Designing an antibody Fv against GFA

Our target is GFA, the glutathione-dependent formaldehyde-activating protein, or possibly one domain of it.

Its sequence is: MKTIHKGACLCGEIRFTVATPLGAGDVCHCVQCRKWTGHQFANTEVPRAALSIEGEQHLKWFHSSNKVRRGFCNHCGSSLFFDPIDTVKHQWIGIALGAFESPTHTKINLHIFTAEKGDYYEITDGAKQNDY

We begin with this Fv: VH: EVQLEESGPELVRPGTSVKISCKASGYTFTHSDIGWVKQRPGHGFEWIGDISPGEGDTTNNEKFRGKAILTADTSSSTAYMQLSSLTSEDSAVYFCARLNYMDFFVDYWGQGTSVTVSS VL: DIVLTQAAFSNPVTLGASASISCRSSKSLVKPDVPTDLYWYLQKPGQSPQLLIYQVSNRFSGAPDRFSGSGSGTDFTLRISRVEAEDVGVYYCAQDDDGIWTFGGGTKLEIK

Backbone model:
Amino acid sequence: MKTIHKGACLCGEIRFTVATPLGAGDVCHCVQCRKWTGHQFANTEVPRAALSIEGEQHLKWFHSSNKVRRGFCNHCGSSLFFDPIDTVKHQWIGIALGAFESPTHTKINLHIFTAEKGDYYEITDGAKQNDY
Amino acid sequence: EVQLEESGPELVRPGTSVKISCKASGYTFTHSDIGWVKQRPGHGFEWIGDISPGEGDTTNNEKFRGKAILTADTSSSTAYMQLSSLTSEDSAVYFCARLNYMDFFVDYWGQGTSVTVSS
Amino acid sequence: DIVLTQAAFSNPVTLGASASISCRSSKSLVKPDVPTDLYWYLQKPGQSPQLLIYQVSNRFSGAPDRFSGSGSGTDFTLRISRVEAEDVGVYYCAQDDDGIWTFGGGTKLEIK
Repeated sequence: MKTIHKGACLCGEIRFTVATPLGAGDVCHCVQCRKWTGHQFANTEVPRAALSIEGEQHLKWFHSSNKVRRGFCNHCGSSLFFDPIDTVKHQWIGIALGAFESPTHTKINLHIFTAEKGDYYEITDGAKQNDY
Repeated sequence: EVQLEESGPELVRPGTSVKISCKASGYTFTHSDIGWVKQRPGHGFEWIGDISPGEGDTTNNEKFRGKAILTADTSSSTAYMQLSSLTSEDSAVYFCARLNYMDFFVDYWGQGTSVTVSS
Repeated sequence: DIVLTQAAFSNPVTLGASASISCRSSKSLVKPDVPTDLYWYLQKPGQSPQLLIYQVSNRFSGAPDRFSGSGSGTDFTLRISRVEAEDVGVYYCAQDDDGIWTFGGGTKLEIK
């Protein structure tokens, strides 16, 4: 049986499917991710070809730099996608793990940008930590 | 910690090729691109190009078309640059550099590899 | 097509004084609603470059807090308060235009 993963924003206006098993999740602790989501950003990267989105008229993009745009719902504000602009060179898109319906069948196994971690929490899951 | 360890110095003859390695550690190799930079006295730094290790796609500076070929081996977490048809103009220090996940800017550099082309 | 211009030498400073290093771009680096991709690197003698400042004014982890960056458009400045002997080296500004990086010619910090 082929696994299809589904997810949505909080209000349900944006819905998506991923037609492949999910890879391991990473958590980004950088300042941009913390300001964008209100905390650390737990995500998994999926092939662009495996992602289908319904409700795209509700999807708004914030270009956080010349290299990256961040996708969110224009109604409820859910932070959903981390999307490199150069889609030829980077054929993946990051998806917020919290937006997926259970079961995801994946786990967080890496923390990145821990040098920019907020002072108000500790990382206690035993996963590998990279300063960047 | 993020570390990029380059291969040792090369003394080579004109018209030959050399392959420089850059072994990455301290992060997930496929999450960041590896760039390559040439440094010569009087010429400063020149960007050669970069590679996305997981997919193998490259961005190449036109000045180095036909000179430099970038590859990566994800099983060993190592990026490579091959320089061909060497001339004295290729004598330089070559750095690998990481383009980070956040905004794909250079944050860490290898120690540099000296290439000397001598007849 | 973007050229970054730096003076080859800073104005000489005494230890403990402040220094400023300028970088001028041939073209405005401003793009609407995104950070400017202007970076500062220090190459100490015999070493590889190290990142000090990213996107104009953000200090990279491990860079001493006496380093600060500022500027916009075509004019950018790296400021070093309380210069120390270990700050000796060549300071490079750099910019990234669609994945092709260019670097300034470097400014050597002089301590008198």

Numbering is sequential along each chain, and Fv residues are labelled heavy-chain or light-chain. The site spans several target strands and loops. The heavy-chain CDR-H2 faces target Lys89, CDR-H3 lies against target Phe82, Trp92 and Phe113, and the light-chain CDR-L1 follows target His63 to Asn66. All structures and outcomes here are computed predictions, untested by experiment. Each design is compared with the best so far, which we call the parent sequence.

We start with light-chain p.Val34Ile, whose predicted affinity stays level with the parent sequence. Isoleucine rests against target His63 and Ser65 just as valine does, so the extra carbon seems to add little. We keep valine.

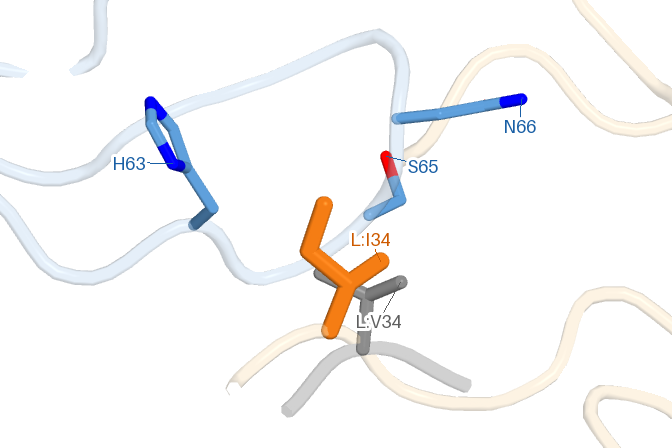
Light-chain p.Val34Ile beside target His63, Ser65 and Asn66, with the old side chain gray, the new one orange and the target blue. The close-ups each come from a single predicted structure, whose polar contacts are dashed; the description keeps to bonds found in a majority of the models.

In silico, heavy-chain p.Ser52Asp should lower affinity. This CDR-H2 serine lies against target Lys89, whereas aspartate meets target His90 instead, and heavy-chain Thr59 loses its hydrogen bond to the lysine. An acid beside a lysine sounds attractive, but heavy-chain Asp33 and Asp50 already pair with it, and another may crowd them. Serine stays.

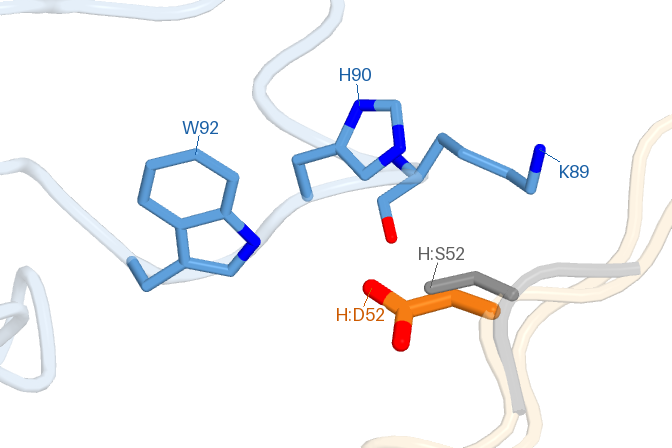
Heavy-chain p.Ser52Asp with target Lys89, His90 and Trp92.

Heavy-chain p.Phe104Tyr + light-chain p.Ser61Glu raises the flag of a large predicted loss. In the parent sequence, the CDR-H3 phenylalanine nestles among target Lys67, Val68, Pro84 and His90, and the CDR-L2 serine hydrogen-bonds to target Tyr132. The new complex cannot be modelled reliably. A hydroxyl may fit poorly in that partly nonpolar pocket, but either change could be responsible, and both are dropped.

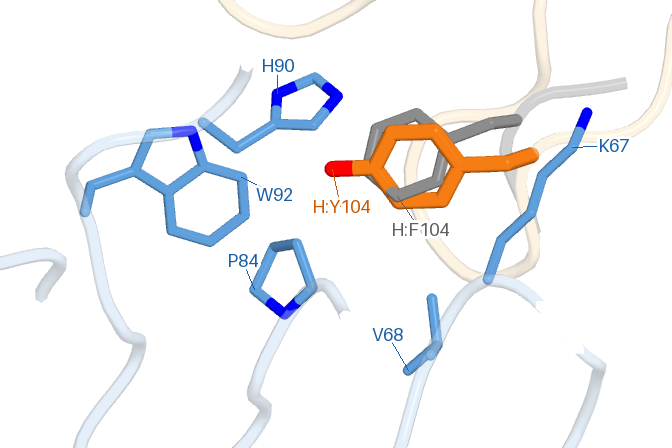
Heavy-chain p.Phe104Tyr with target Lys67, Val68, Pro84, His90 and Trp92.

For heavy-chain p.Tyr108Arg + light-chain p.Phe60Leu, we class the predicted affinity as unaltered. Both original rings touch target Tyr132. Leucine keeps that contact while arginine only grazes it, suggesting that neither ring is essential. The parent sequence stands.

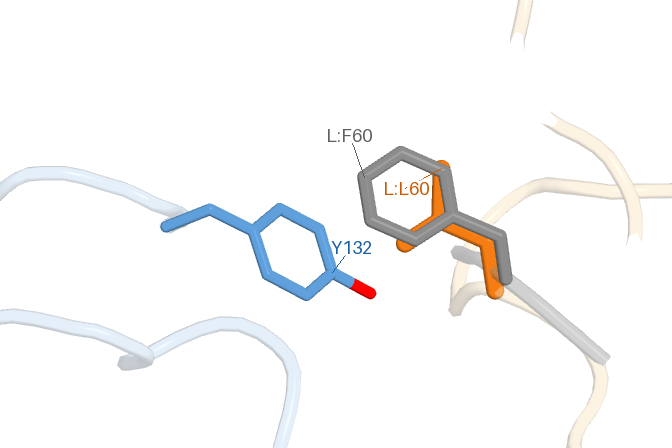
Light-chain p.Phe60Leu beside target Tyr132.

With heavy-chain p.Ser52Lys + p.Thr59Gln introduced, the computed affinity falls steeply. Both original residues contact target Lys89, the threonine through a hydrogen bond, and the design yields no dependable binding arrangement. Longer side chains and a positive charge next to that lysine could both interfere. We take neither change.

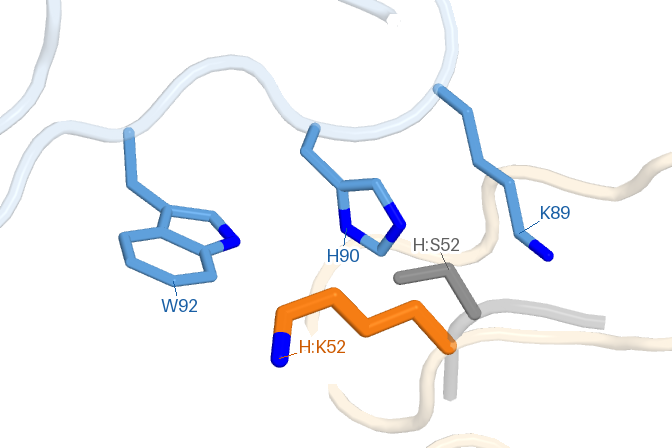
Heavy-chain p.Ser52Lys with target Lys89, His90 and Trp92.

Swapped into the parent sequence, heavy-chain p.Asn100Ser + light-chain p.Phe60Leu makes little difference to predicted binding. The CDR-H3 asparagine leans on target Phe113, which serine hardly reaches, and this time the leucine has no lasting contact with the target. Both contacts look dispensable, but with no gain we keep the originals.

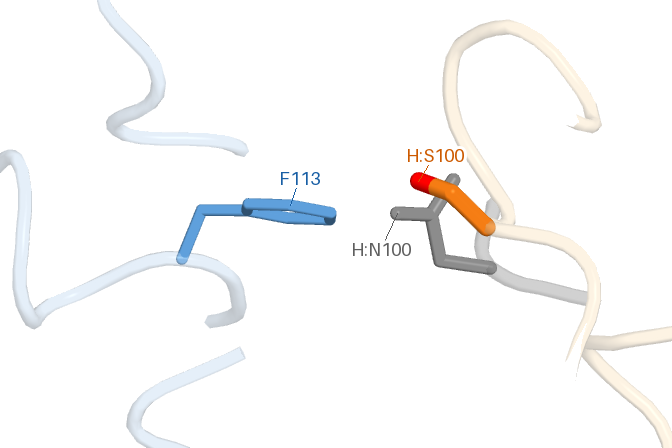
Heavy-chain p.Asn100Ser beside target Phe113.

The affinity of light-chain p.Pro35Ile + p.Phe60Tyr is also expected to match the parent sequence. Proline in CDR-L1 covers target Ser64 and Ser65. Isoleucine covers target Phe62 and Ser64 and, having the amide hydrogen that proline lacks, can bond to the backbone of target His63. Tyrosine preserves the contact with target Tyr132. Contacts come and go elsewhere, perhaps cancelling out, and we leave the pair behind.

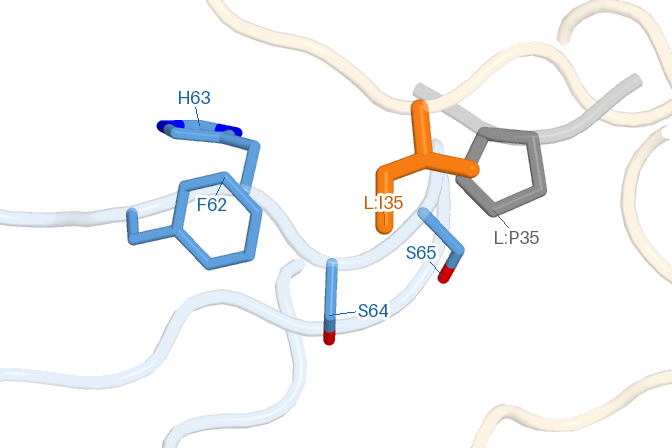
Light-chain p.Pro35Ile along target Phe62, His63, Ser64 and Ser65.

In silico, heavy-chain p.Tyr27Phe + p.His31Lys should raise affinity. In CDR-H1, histidine offers a hydrogen bond to target Asp26, while lysine forms salt bridges with both target Asp26 and Glu45 and lies against target Leu110. Either ring at heavy-chain position 27 only skims the target. A flexible positive side chain between acids is the likelier explanation, although the changes are not tested separately. Both enter the parent sequence.

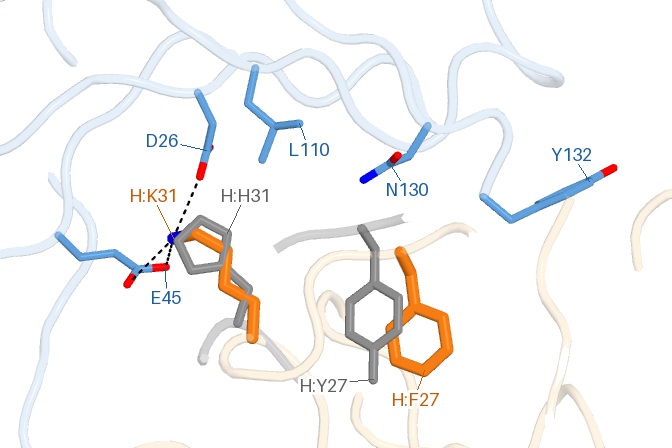
Heavy-chain p.His31Lys + p.Tyr27Phe with target Asp26, Glu45, Leu110, Asn130 and Tyr132.

Heavy-chain p.Asp33Tyr + p.Met102Lys is flagged for a large predicted drop in affinity. Tyrosine in CDR-H1 hydrogen-bonds to target His90 and Trp92, but gives up the aspartate's salt bridge to target Lys89. In CDR-H3, methionine touches target Cys28, Cys30, Cys33, Phe82 and Phe113, and lysine retains only the phenylalanines. Losing an ion pair and putting a charge against nonpolar groups may both be costly. We discard the design.

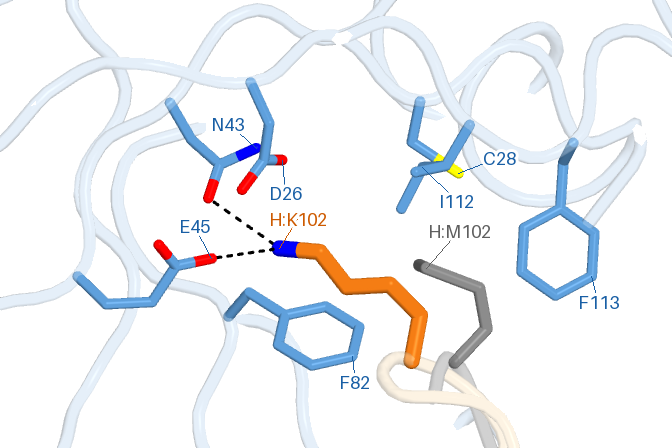
Heavy-chain p.Met102Lys with target Asp26, Cys28, Asn43, Glu45, Phe82, Ile112 and Phe113.

For light-chain p.Asp37Leu + p.Tyr54Trp, the predicted affinity counts as compromised. The CDR-L1 aspartate hydrogen-bonds to target Asn66, which leucine cannot do with its side chain, and it settles against target Ser65 instead. The framework tryptophan makes fuller contact with target Gln32 than tyrosine does, while heavy-chain Met102 loses some of its packing. Added bulk seems a poor trade for polar bonds here, so neither change stays.

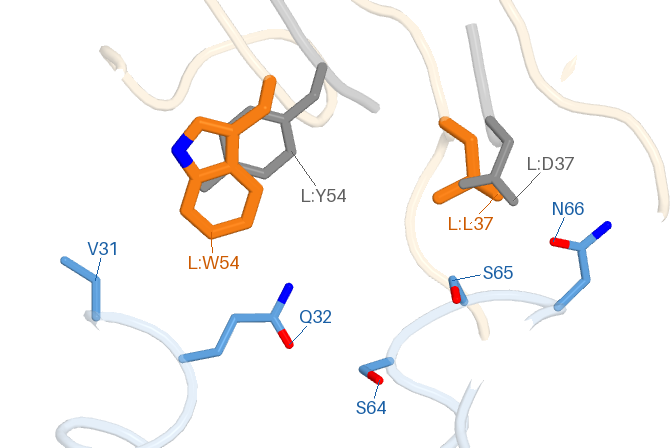
Light-chain p.Asp37Leu + p.Tyr54Trp with target Val31, Gln32, Ser64, Ser65 and Asn66.

With heavy-chain p.Asp57Lys introduced, the modelled affinity rises. The CDR-H2 aspartate touches target Lys89, and lysine extends that contact to target Val88. Heavy-chain Ser52 also gains a hydrogen bond to the backbone of target Lys89. No new salt bridge appears, so the benefit may come from the long hydrocarbon stem and a better-seated loop. We carry this change forward.

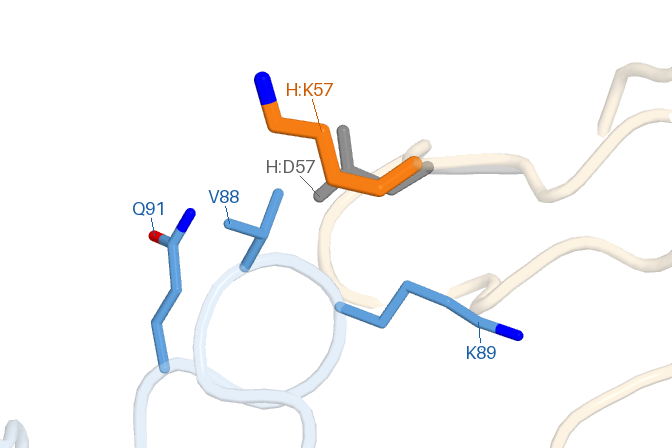
Heavy-chain p.Asp57Lys with target Val88, Lys89 and Gln91.

Placed in that parent sequence, heavy-chain p.Asp33Ser + light-chain p.Asp37Glu impairs predicted binding. Serine scarcely reaches target Lys89 and His90, forfeiting the salt bridge and the hydrogen bond. Glutamate still bonds to target Asn66, now through the target's backbone. The heavy-chain loss looks the more plausible cause, but we cannot separate the two, and both aspartates remain.

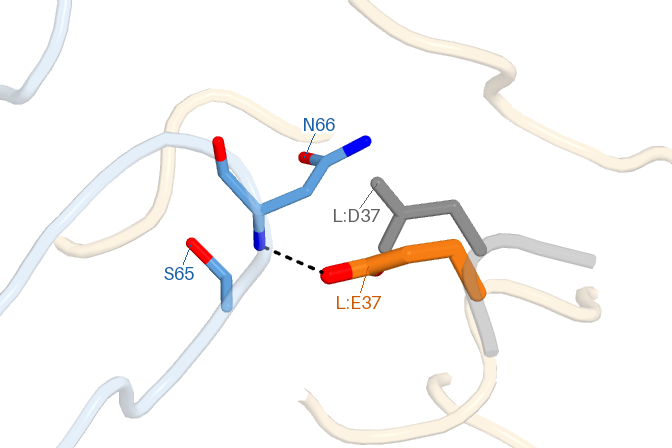
Light-chain p.Asp37Glu beside target Ser65 and Asn66.

The affinity of light-chain p.Asp37Ser + p.Gly99Asp is predicted to climb above the parent sequence. Serine keeps a hydrogen bond to target Asn66 with a smaller, neutral side chain. Neither residue at light-chain position 99, in CDR-L3, holds a contact with the target. Light-chain Asp96 gains a hydrogen bond to target Asn66 but loses its salt bridge to target Lys67. These contacts do not clearly explain the gain. We adopt both changes.

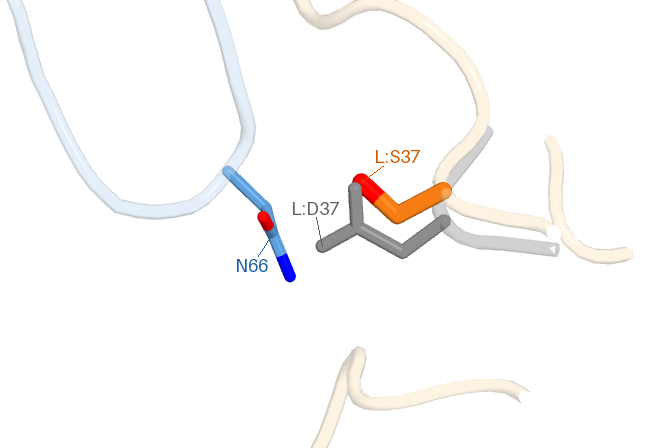
Light-chain p.Asp37Ser beside target Asn66.

In silico, heavy-chain p.Asp50Ser + p.Thr59Phe should weaken binding. The CDR-H2 salt bridge to target Lys89 becomes an ordinary hydrogen bond, and phenylalanine cannot reproduce threonine's bond to that lysine. Heavy-chain Ser52 loses its hold there too. The lysine appears to need its polar surroundings, so we keep the parent sequence.

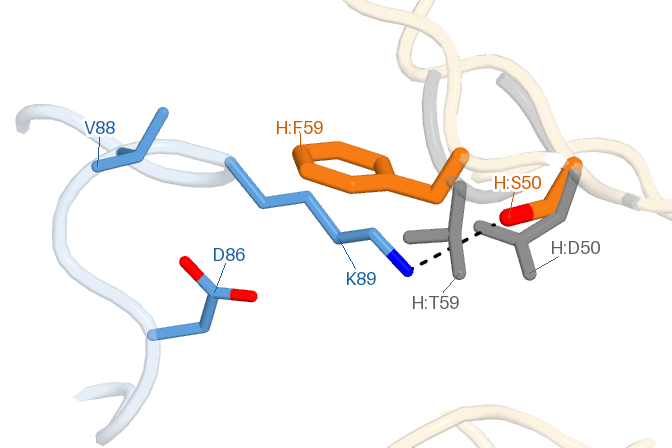
Heavy-chain p.Thr59Phe + p.Asp50Ser with target Asp86, Val88 and Lys89.

Heavy-chain p.Ser52Leu + light-chain p.Asp96Asn draws a flag for a predicted affinity loss. Leucine touches target Lys89 and His90 but lacks serine's hydrogen bond to the target backbone, and heavy-chain Glu55 loses contact with target Lys89 and Gln91. The CDR-L3 asparagine preserves aspartate's bonds to target Asn66 and Lys67. Crowding at heavy-chain position 52 would fit all the replacements tried there, though it remains an inference. Both changes are set aside.

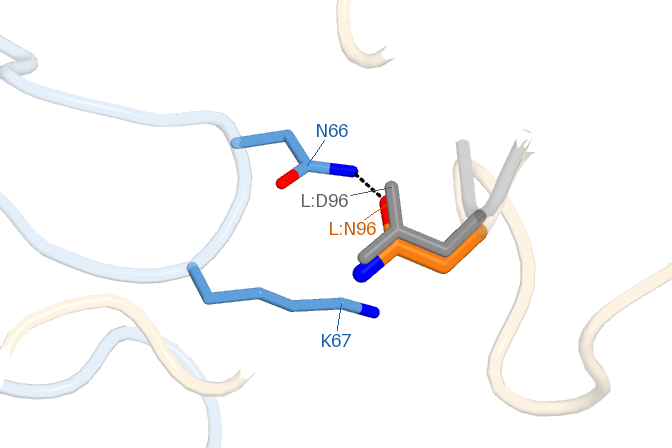
Light-chain p.Asp96Asn with target Asn66 and Lys67.

For light-chain p.Asp97Gly, the predicted affinity is essentially unaltered. This CDR-L3 position only brushes target Asn66 with either residue. Light-chain Asp96 recovers its salt bridge to target Lys67 with no evident benefit, suggesting that this pair matters little. We keep the aspartate.

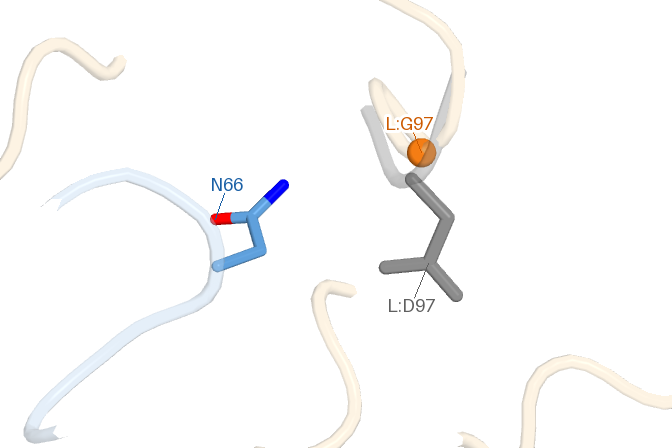
Light-chain p.Asp97Gly near target Asn66.

With heavy-chain p.Asp33Tyr + light-chain p.Asp33Gly introduced, the computed affinity falls. Tyrosine keeps a hydrogen bond to target His90 but again sacrifices the salt bridge to target Lys89, and heavy-chain Ser52 and Glu55 lose contact with that lysine. The light-chain position hardly touches target His63 before or after, so suspicion rests mainly on the heavy-chain change. Neither is kept.

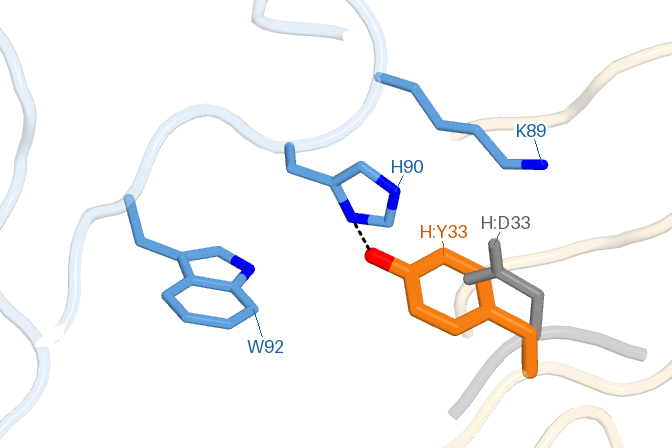
Heavy-chain p.Asp33Tyr with target Lys89, His90 and Trp92.

The best design overall therefore carries heavy-chain p.Tyr27Phe + p.His31Lys + p.Asp57Lys and light-chain p.Asp37Ser + p.Gly99Asp. It is predicted to bind far better than the starting Fv, with a confidently modelled interface.

Its sequence is: VH: EVQLEESGPELVRPGTSVKISCKASGFTFTKSDIGWVKQRPGHGFEWIGDISPGEGKTTNNEKFRGKAILTADTSSSTAYMQLSSLTSEDSAVYFCARLNYMDFFVDYWGQGTSVTVSS VL: DIVLTQAAFSNPVTLGASASISCRSSKSLVKPDVPTSLYWYLQKPGQSPQLLIYQVSNRFSGAPDRFSGSGSGTDFTLRISRVEAEDVGVYYCAQDDDDIWTFGGGTKLEIK

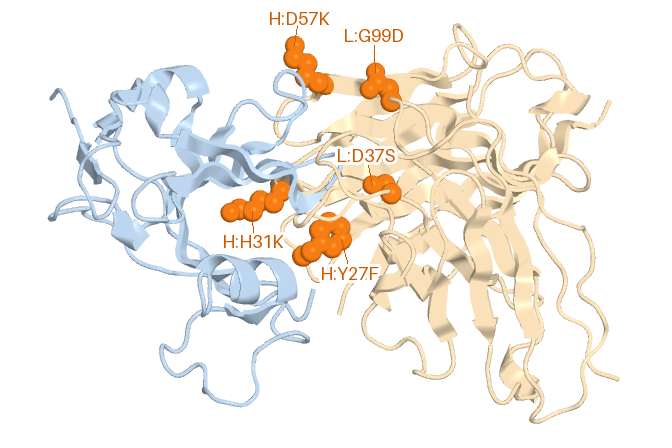
The whole final complex, with the target pale blue, the binder pale orange and the side chains that differ from the start as orange spheres.

So what does this target want? The predictions favor a polar cradle for target Lys89, with acids at heavy-chain positions 33 and 50 and small hydroxyl side chains at heavy-chain 52 and 59. Beside it, they favor lysine over aspartate at heavy-chain 57, reaching target Val88. They also favor lysine at heavy-chain 31, facing target Asp26 and Glu45, and serine at light-chain 37, bonding to target Asn66, although each arrives with a companion change.

In CDR-H3, the models support keeping large, uncharged side chains. Heavy-chain Met102 meets target Cys30 and Phe113, and heavy-chain Phe104 fills the pocket by target Val68 and Pro84. Heavy-chain Tyr101, never varied, covers target Phe82, Trp92 and Ile112. Light-chain positions 34, 35, 60 and 97 and heavy-chain positions 100 and 108 tolerate the replacements tried, without a predicted gain.

The predictions argue against enlarging heavy-chain Ser52 or removing the acids around target Lys89. On evidence from paired changes only, they also caution against a charge at heavy-chain 102, a hydroxyl on heavy-chain Phe104, an acid at light-chain 61 and a nonpolar side chain at light-chain 37.